Mutating a minibinder against an Xre/MbcA/ParS-like antitoxin domain

An exposed isoleucine, sitting where a helix runs into a glycine-alanine loop, was the landmark of this site. It belongs to the target, an antitoxin Xre/MbcA/ParS-like toxin-binding domain-containing protein from Actinomycetes. All structures and binding outcomes here were computed, and none was measured.

Target sequence: MSSELLTGGHIETTRMNIHELTRQLNSHLGPTLVATLAGVRDRKLPHKWAKEDGPEPRDEARAKLLAAHRIWRLVSEAENDSVARSWFIGANPRLEETAPVMMLREGKIQDVIFAAQAFVEGTDD

Starting 65-residue binder: SFNQELKEKLEIAAFDQVETDEQFNKVLKIFQELQRMFKSATDKEQKELIKEALKKVEEVFEESQ

This is the structural model for those sequences.
């Protein structure tokens, strides 16, 4: 029993559930930031997406939500949740002093991921 | 005065809930202005006041209820 834990027994493969992912984003970033980064004007949509029986986000919003969750995990695990939340709204030197949340809204997903990686690696000057 | 400038910025961003893109952009702009003030401030008391203002503005985005 105990040696199974020490050997790392299994790789937990979980299907990404967009409703649970959105619920986590709402909890850590707030539905206002989530609506903005997802590119929607209806600020109630993140609450609807977070419901298990709620609507599915469209492809563009879904891609932005997935990217935001990846970025949130990257920054919060390297720093903490408060730093990650502030990072999304602060002027970012790698993004021409634009907030990451607005760059995600504009569809610049890869640029924002690179900026987050640079931030956690300490290569932002 | 410095305290008056902070008060005026906080009033611009003082929404109960962010309901529109225009309101979001106003709050975001104020947050980034406060960040610039924080980076340029050299006085400890002023830095702490700006930090508290930054927290208040950030809380406007946290409308989850």
């Amino acid at each position: 029993m105990s040696s199974e834990l020490l050997t790392g027994g299994h790789i937990e493969t979980t299907r990404m559930n967009i409703h649970e992912l959105t619920r986590q984003l709402n909890s850590h970033l707030g539905p206002t930031l989530v609506a903005t980064l997802a590119g929607v004007r209806d600020r109630k949509l993140p609450h609807k997406w977070a419901k298990e029986d709620g609507p599915e986000p469209r492809d563009e919003a879904r891609a932005k939500l997935l990217a935001a969750h990846r970025i949130w995990r990257l920054v919060s695990e390297a720093e903490n949740d408060s730093v990650a939340r502030s990072w999304f709204i602060g002027a970012n030197p790698r993004l021409e002093e634009t907030a990451p949340v607005m760059m995600l809204r504009e569809g610049k997903i890869q640029d924002v991921i690179f900026a987050a990686q640079a931030f956690v690696e300490g290569t932002d000057d | 005065s410095f305290n008056q400038e902070l008060k005026e910025k906080l009033e611009i961003a003082a929404f109960d809930q962010v309901e529109t893109d225009e309101q979001f952009n106003k709050v975001l702009k104020i947050f980034q202005e406060l960040q610039r003030m924080f980076k340029s401030a050299t006085d400890k008391e002023q830095k702490e006041l700006i930090k508290e203002a930054l927290k208040k503005v950030e809380e406007v985005f946290e409308e989850s209820q």

That isoleucine, target I89, initially met binder L28 and F31 from helix 2 and F61 from helix 3. Binder F24 lay against target T32, L33, T36, V101 and M102, while acidic binder residues paired with target R43, R85 and R105. Each variant was built on the best design so far, which I call the working design.

The E19Q, F61Y variant lost much of the starting design's predicted binding strength. Binder loop residue E19 had only grazed target R43, whereas F61 had rested on target L33 and I89. A hydroxyl may have suited that greasy patch poorly, but the variant could not be placed reliably and neither mutation was tested alone.

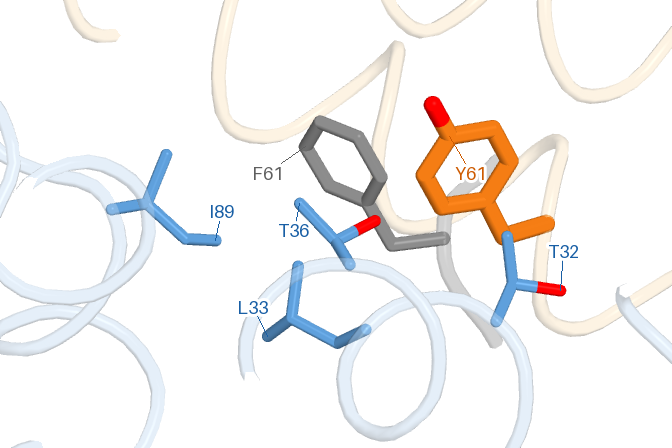
F61Y near target T32, L33, T36 and I89, with the old side chain gray, the new one orange and target residues blue. In every panel, a dashed line is a polar contact in that particular model; some don't hold up in repeat predictions, and the text doesn't count them.

L28R with F31L was predicted to be very unfavorable. Binder L28 had nestled against target I89, A99 and M102, and F31 against I89 and G90. No dependable binding mode emerged, plausibly because arginine brought a charge onto a nonpolar surface.

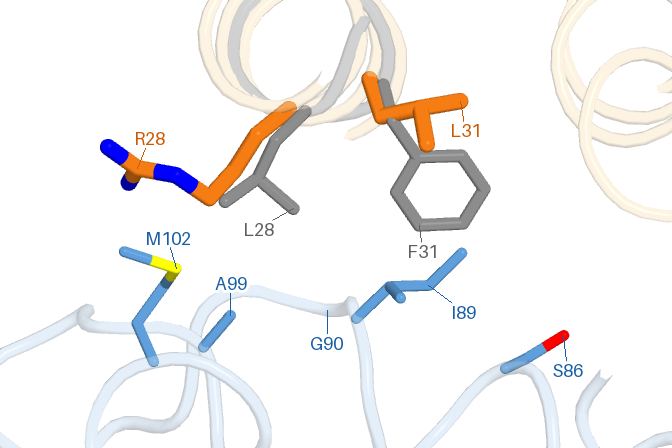
L28R and F31L overlaid on the earlier pose, beside target S86, I89, G90, A99 and M102.

L28F plus E63S probably made a far worse binder, going by the prediction. Binder E63, in helix 3, had merely brushed target P31 and T32, so I suspect the rigid ring at 28 fitted badly between target I89 and M102. The complex was too uncertain to confirm that.

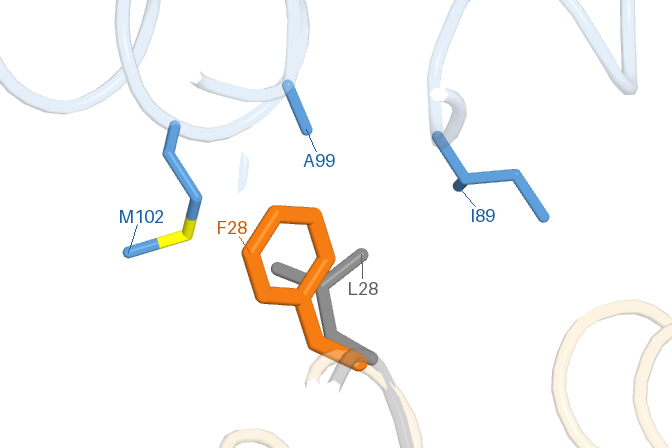
L28F overlaid on the earlier pose, beside target I89, A99 and M102.

The binder bearing F24M and Q35F badly underperformed the working design in the model and found no convincing placement. These helix 2 mutations removed a broadly packed ring and the amide that had hydrogen-bonded to the backbone of target A91. Either loss could have mattered.

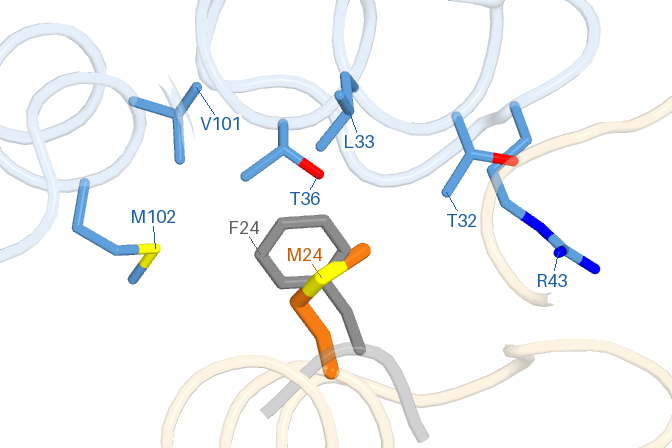
F24M among target T32, L33, T36, R43, V101 and M102.

With V18T and F31M in place, predicted binding fell far below the working design's. Binder loop residue V18, which had leaned on target T32, became more polar, and the ring over target I89 and G90 became a flexible chain. Weaker packing is only a guess, since the new pose was unreliable.

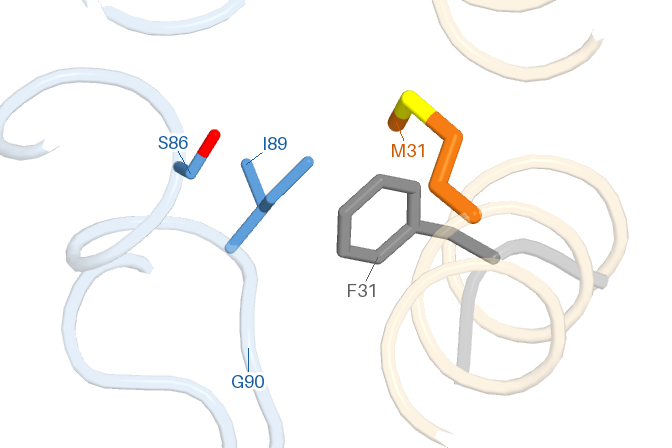
F31M beside target S86, I89 and G90.

In terms of expected binding, F24W and F31P made the binder far inferior, again without a trustworthy pose. Tryptophan may have been too large for the surface around target L33 and T36, and proline, lacking a backbone NH, may have distorted helix 2.

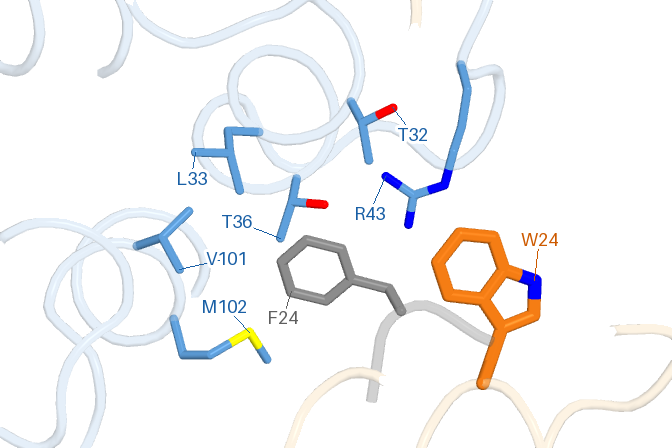
F24W overlaid on the earlier pose, among target T32, L33, T36, R43, V101 and M102.

The D21V, Q65N variant gained predicted strength and became the working design. Early in helix 2, binder D21 had formed salt bridges with target R43 and R105; valine instead packed against R41 and R43, whose long side chains offer nonpolar surface as well as charge. At the binder's tail, Q65 had lacked a stable partner, while N65 touched target G30 and hydrogen-bonded to the backbone of L29, T32 and L33. The binder also shifted, bringing its N25 onto target T36, so the credit could not be divided.

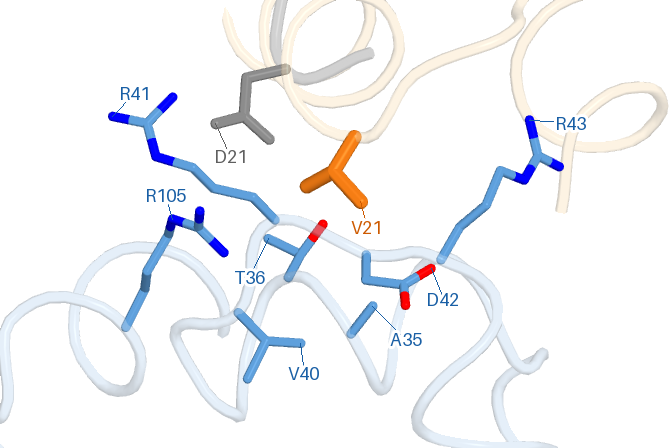
D21V near target A35, T36, V40, R41, D42, R43 and R105.

Q35H with E62L came out unfavorable in the prediction. Binder residue 35 left target G90 and A91, giving up its hydrogen bond, for T98 and A99. Binder E62 had no consistent partner at this stage, and L62 gained contact with target R85 and I89. However, the pose moved and binder V21 came off target R41 and R43, which may have outweighed the gains.

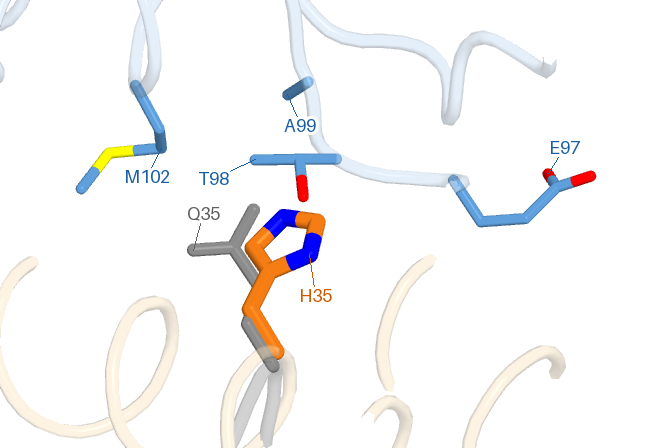
Q35H, with the old binder overlaid on the new pose, near target E97, T98, A99 and M102.

Q35H plus F61L probably gave a better binder, as modelled, and both mutations were kept. This time histidine preserved the packing on target G90 and A91 and the bond to the A91 backbone. Binder L61 only skimmed target I89, where phenylalanine had covered L33 and I89, but binder L28 now reached L33 and the E19 backbone bonded to target R43. The mutated residues' own contacts did not explain the gain.

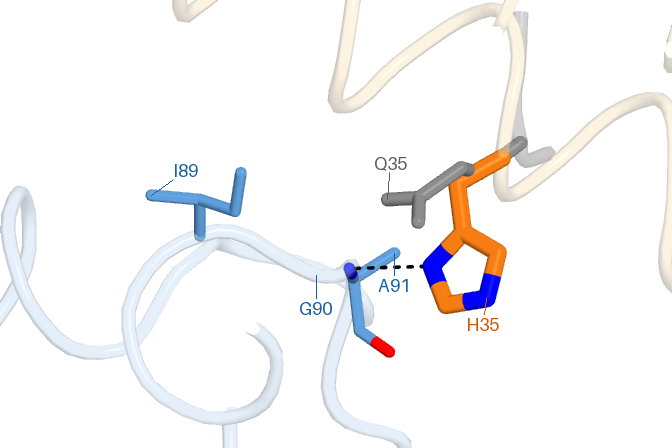
Q35H beside target I89, G90 and A91.

The binder bearing N25F and L61S fell far short of the working design in computed binding and had no credible pose. In helix 2, phenylalanine could not replace the hydrogen bond from N25 to target T36, while serine at 61 removed nonpolar bulk near target I89.

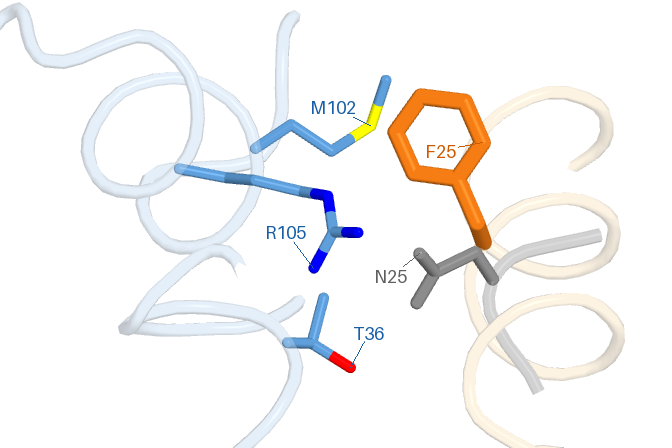
N25F beside target T36, M102 and R105.

With K29Y and F31A in place, the binder was predicted to do far worse. Binder K29, in helix 2, had hardly reached target M102, F31 had sat on target I89, and neither replacement held a lasting contact. Leaving position 31 with no partner seems the likelier cause.

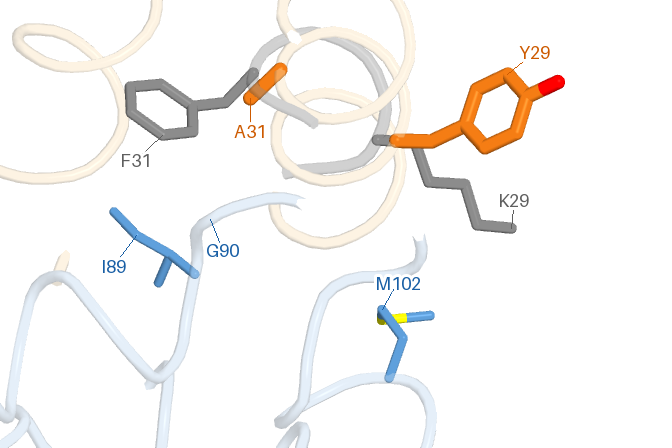
F31A and K29Y near target I89, G90 and M102.

For modelled binding, N25I and F31Q made the binder superior, and both were carried forward. Binder I25 traded the hydrogen bond to target T36 for packing across T36, M102 and R105. Binder Q31 made the opposite trade, replacing ring contact on target I89 with a hydrogen bond to its backbone, and lay against G90 and A91. Glutamine plausibly suited the exposed backbone there, although either mutation could have driven the improvement.

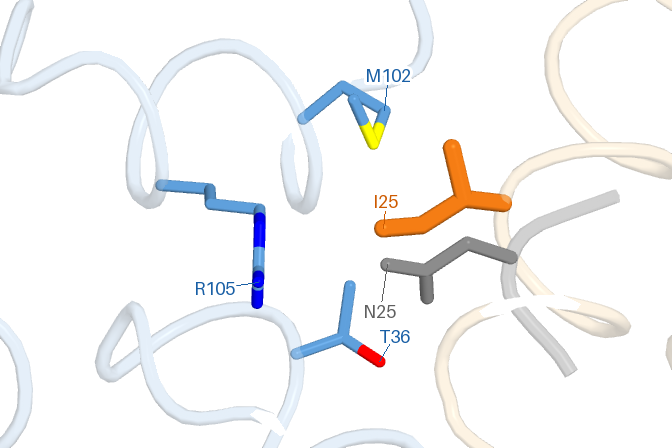
N25I beside target T36, M102 and R105.

The F24V, E62L variant lost predicted strength against the working design. The smaller binder V24 kept target L33 and T36 but lost T32. Binder E62 had by now regained a salt bridge to target R85 and a hydrogen bond to S86. Leucine packed on R85 and I89, but its side chain could supply neither polar interaction.

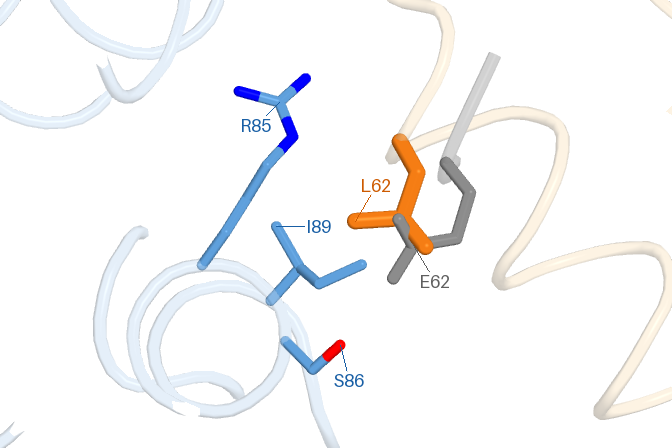
E62L beside target R85, S86 and I89.

Q32H with K39R had essentially no predicted effect and was not adopted. Both sat on helix 2, facing an acidic target loop. Binder Q32 had engaged target E96, E97 and T98, whereas histidine bonded to the E97 backbone. Arginine at 39 retained lysine's salt bridge to E97, perhaps helping the interface tolerate binder R36 letting go of that loop.

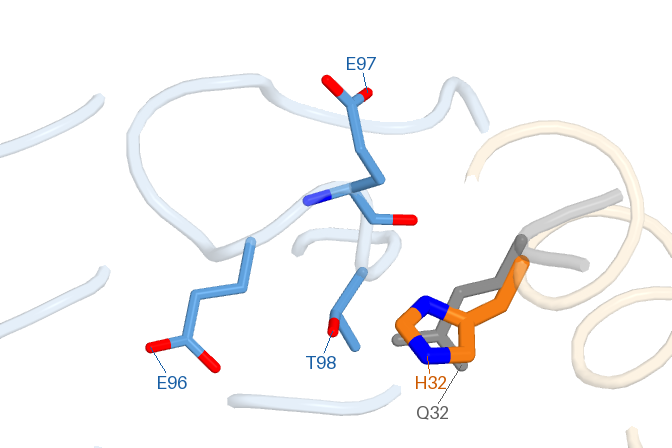
Q32H beside target E96, E97 and T98.

E22D plus F24Y was modelled as a probably worse binder. In helix 2, D22 turned a glancing contact with target R41 into a salt bridge, and Y24 kept phenylalanine's partners. The cost may have come elsewhere, as binder I25, L28 and Q31 lost packing on target T36, I89 and A91, respectively.

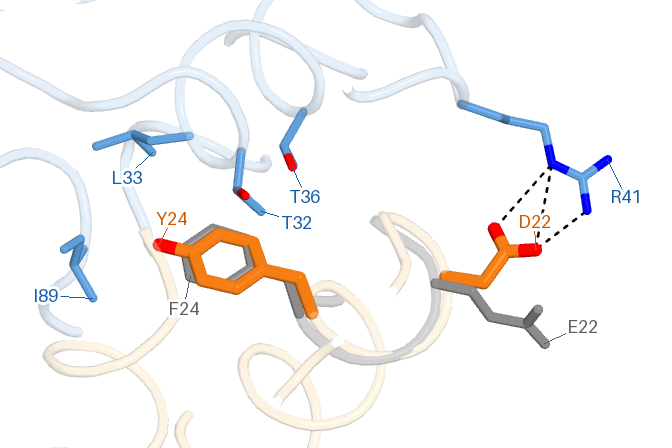
F24Y and E22D near target T32, L33, T36, R41 and I89.

The binder bearing V21Y and E22K greatly underperformed the working design in predicted binding. Tyrosine kept valine's contacts with target T36 and R41 and added V40, R43 and R105. However, binder K22 put a positive charge close to target R41, and binder E62 lost its salt bridge to target R85. Repulsion or crowding may have outweighed the extra contacts.

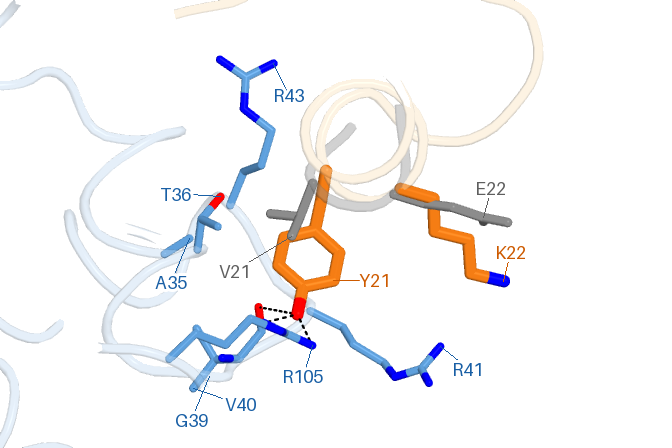
V21Y and E22K near target A35, T36, G39, V40, R41, R43 and R105.

The best design overall carried D21V, N25I, F31Q, Q35H, F61L and Q65N, and was predicted to bind far better than the start, with a confidently modelled interface.

Final sequence: SFNQELKEKLEIAAFDQVETVEQFIKVLKIQQELHRMFKSATDKEQKELIKEALKKVEEVLEESN

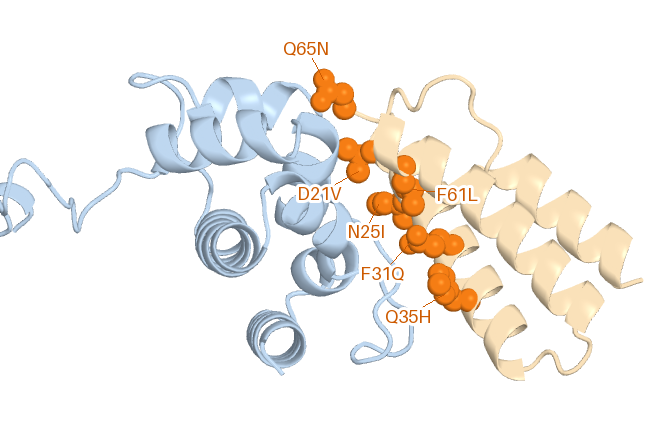
The final complex, with the target pale blue, the binder pale orange and side chains that differ from the start as orange spheres.

The predictions favored a binder whose helix 2 began nonpolar and continued polar. Binder V21, F24, I25 and L28 covered the target surface around L33, T36, I89 and M102. Further along, Q31 and H35 met the target's I89 to A91 stretch, while the hydrogen-bonding Q32 and basic R36 and K39 served the loop around target E97. An acidic residue at binder 62 paired with target R85, and the tail at N65 bonded to the target backbone.

Because mutations came in pairs, the cautions are tentative. The predictions favored keeping phenylalanine at binder 24, avoiding charge or a ring at 28, avoiding proline or smaller nonpolar replacements for the ring at 31, and keeping positive charge away from target R41.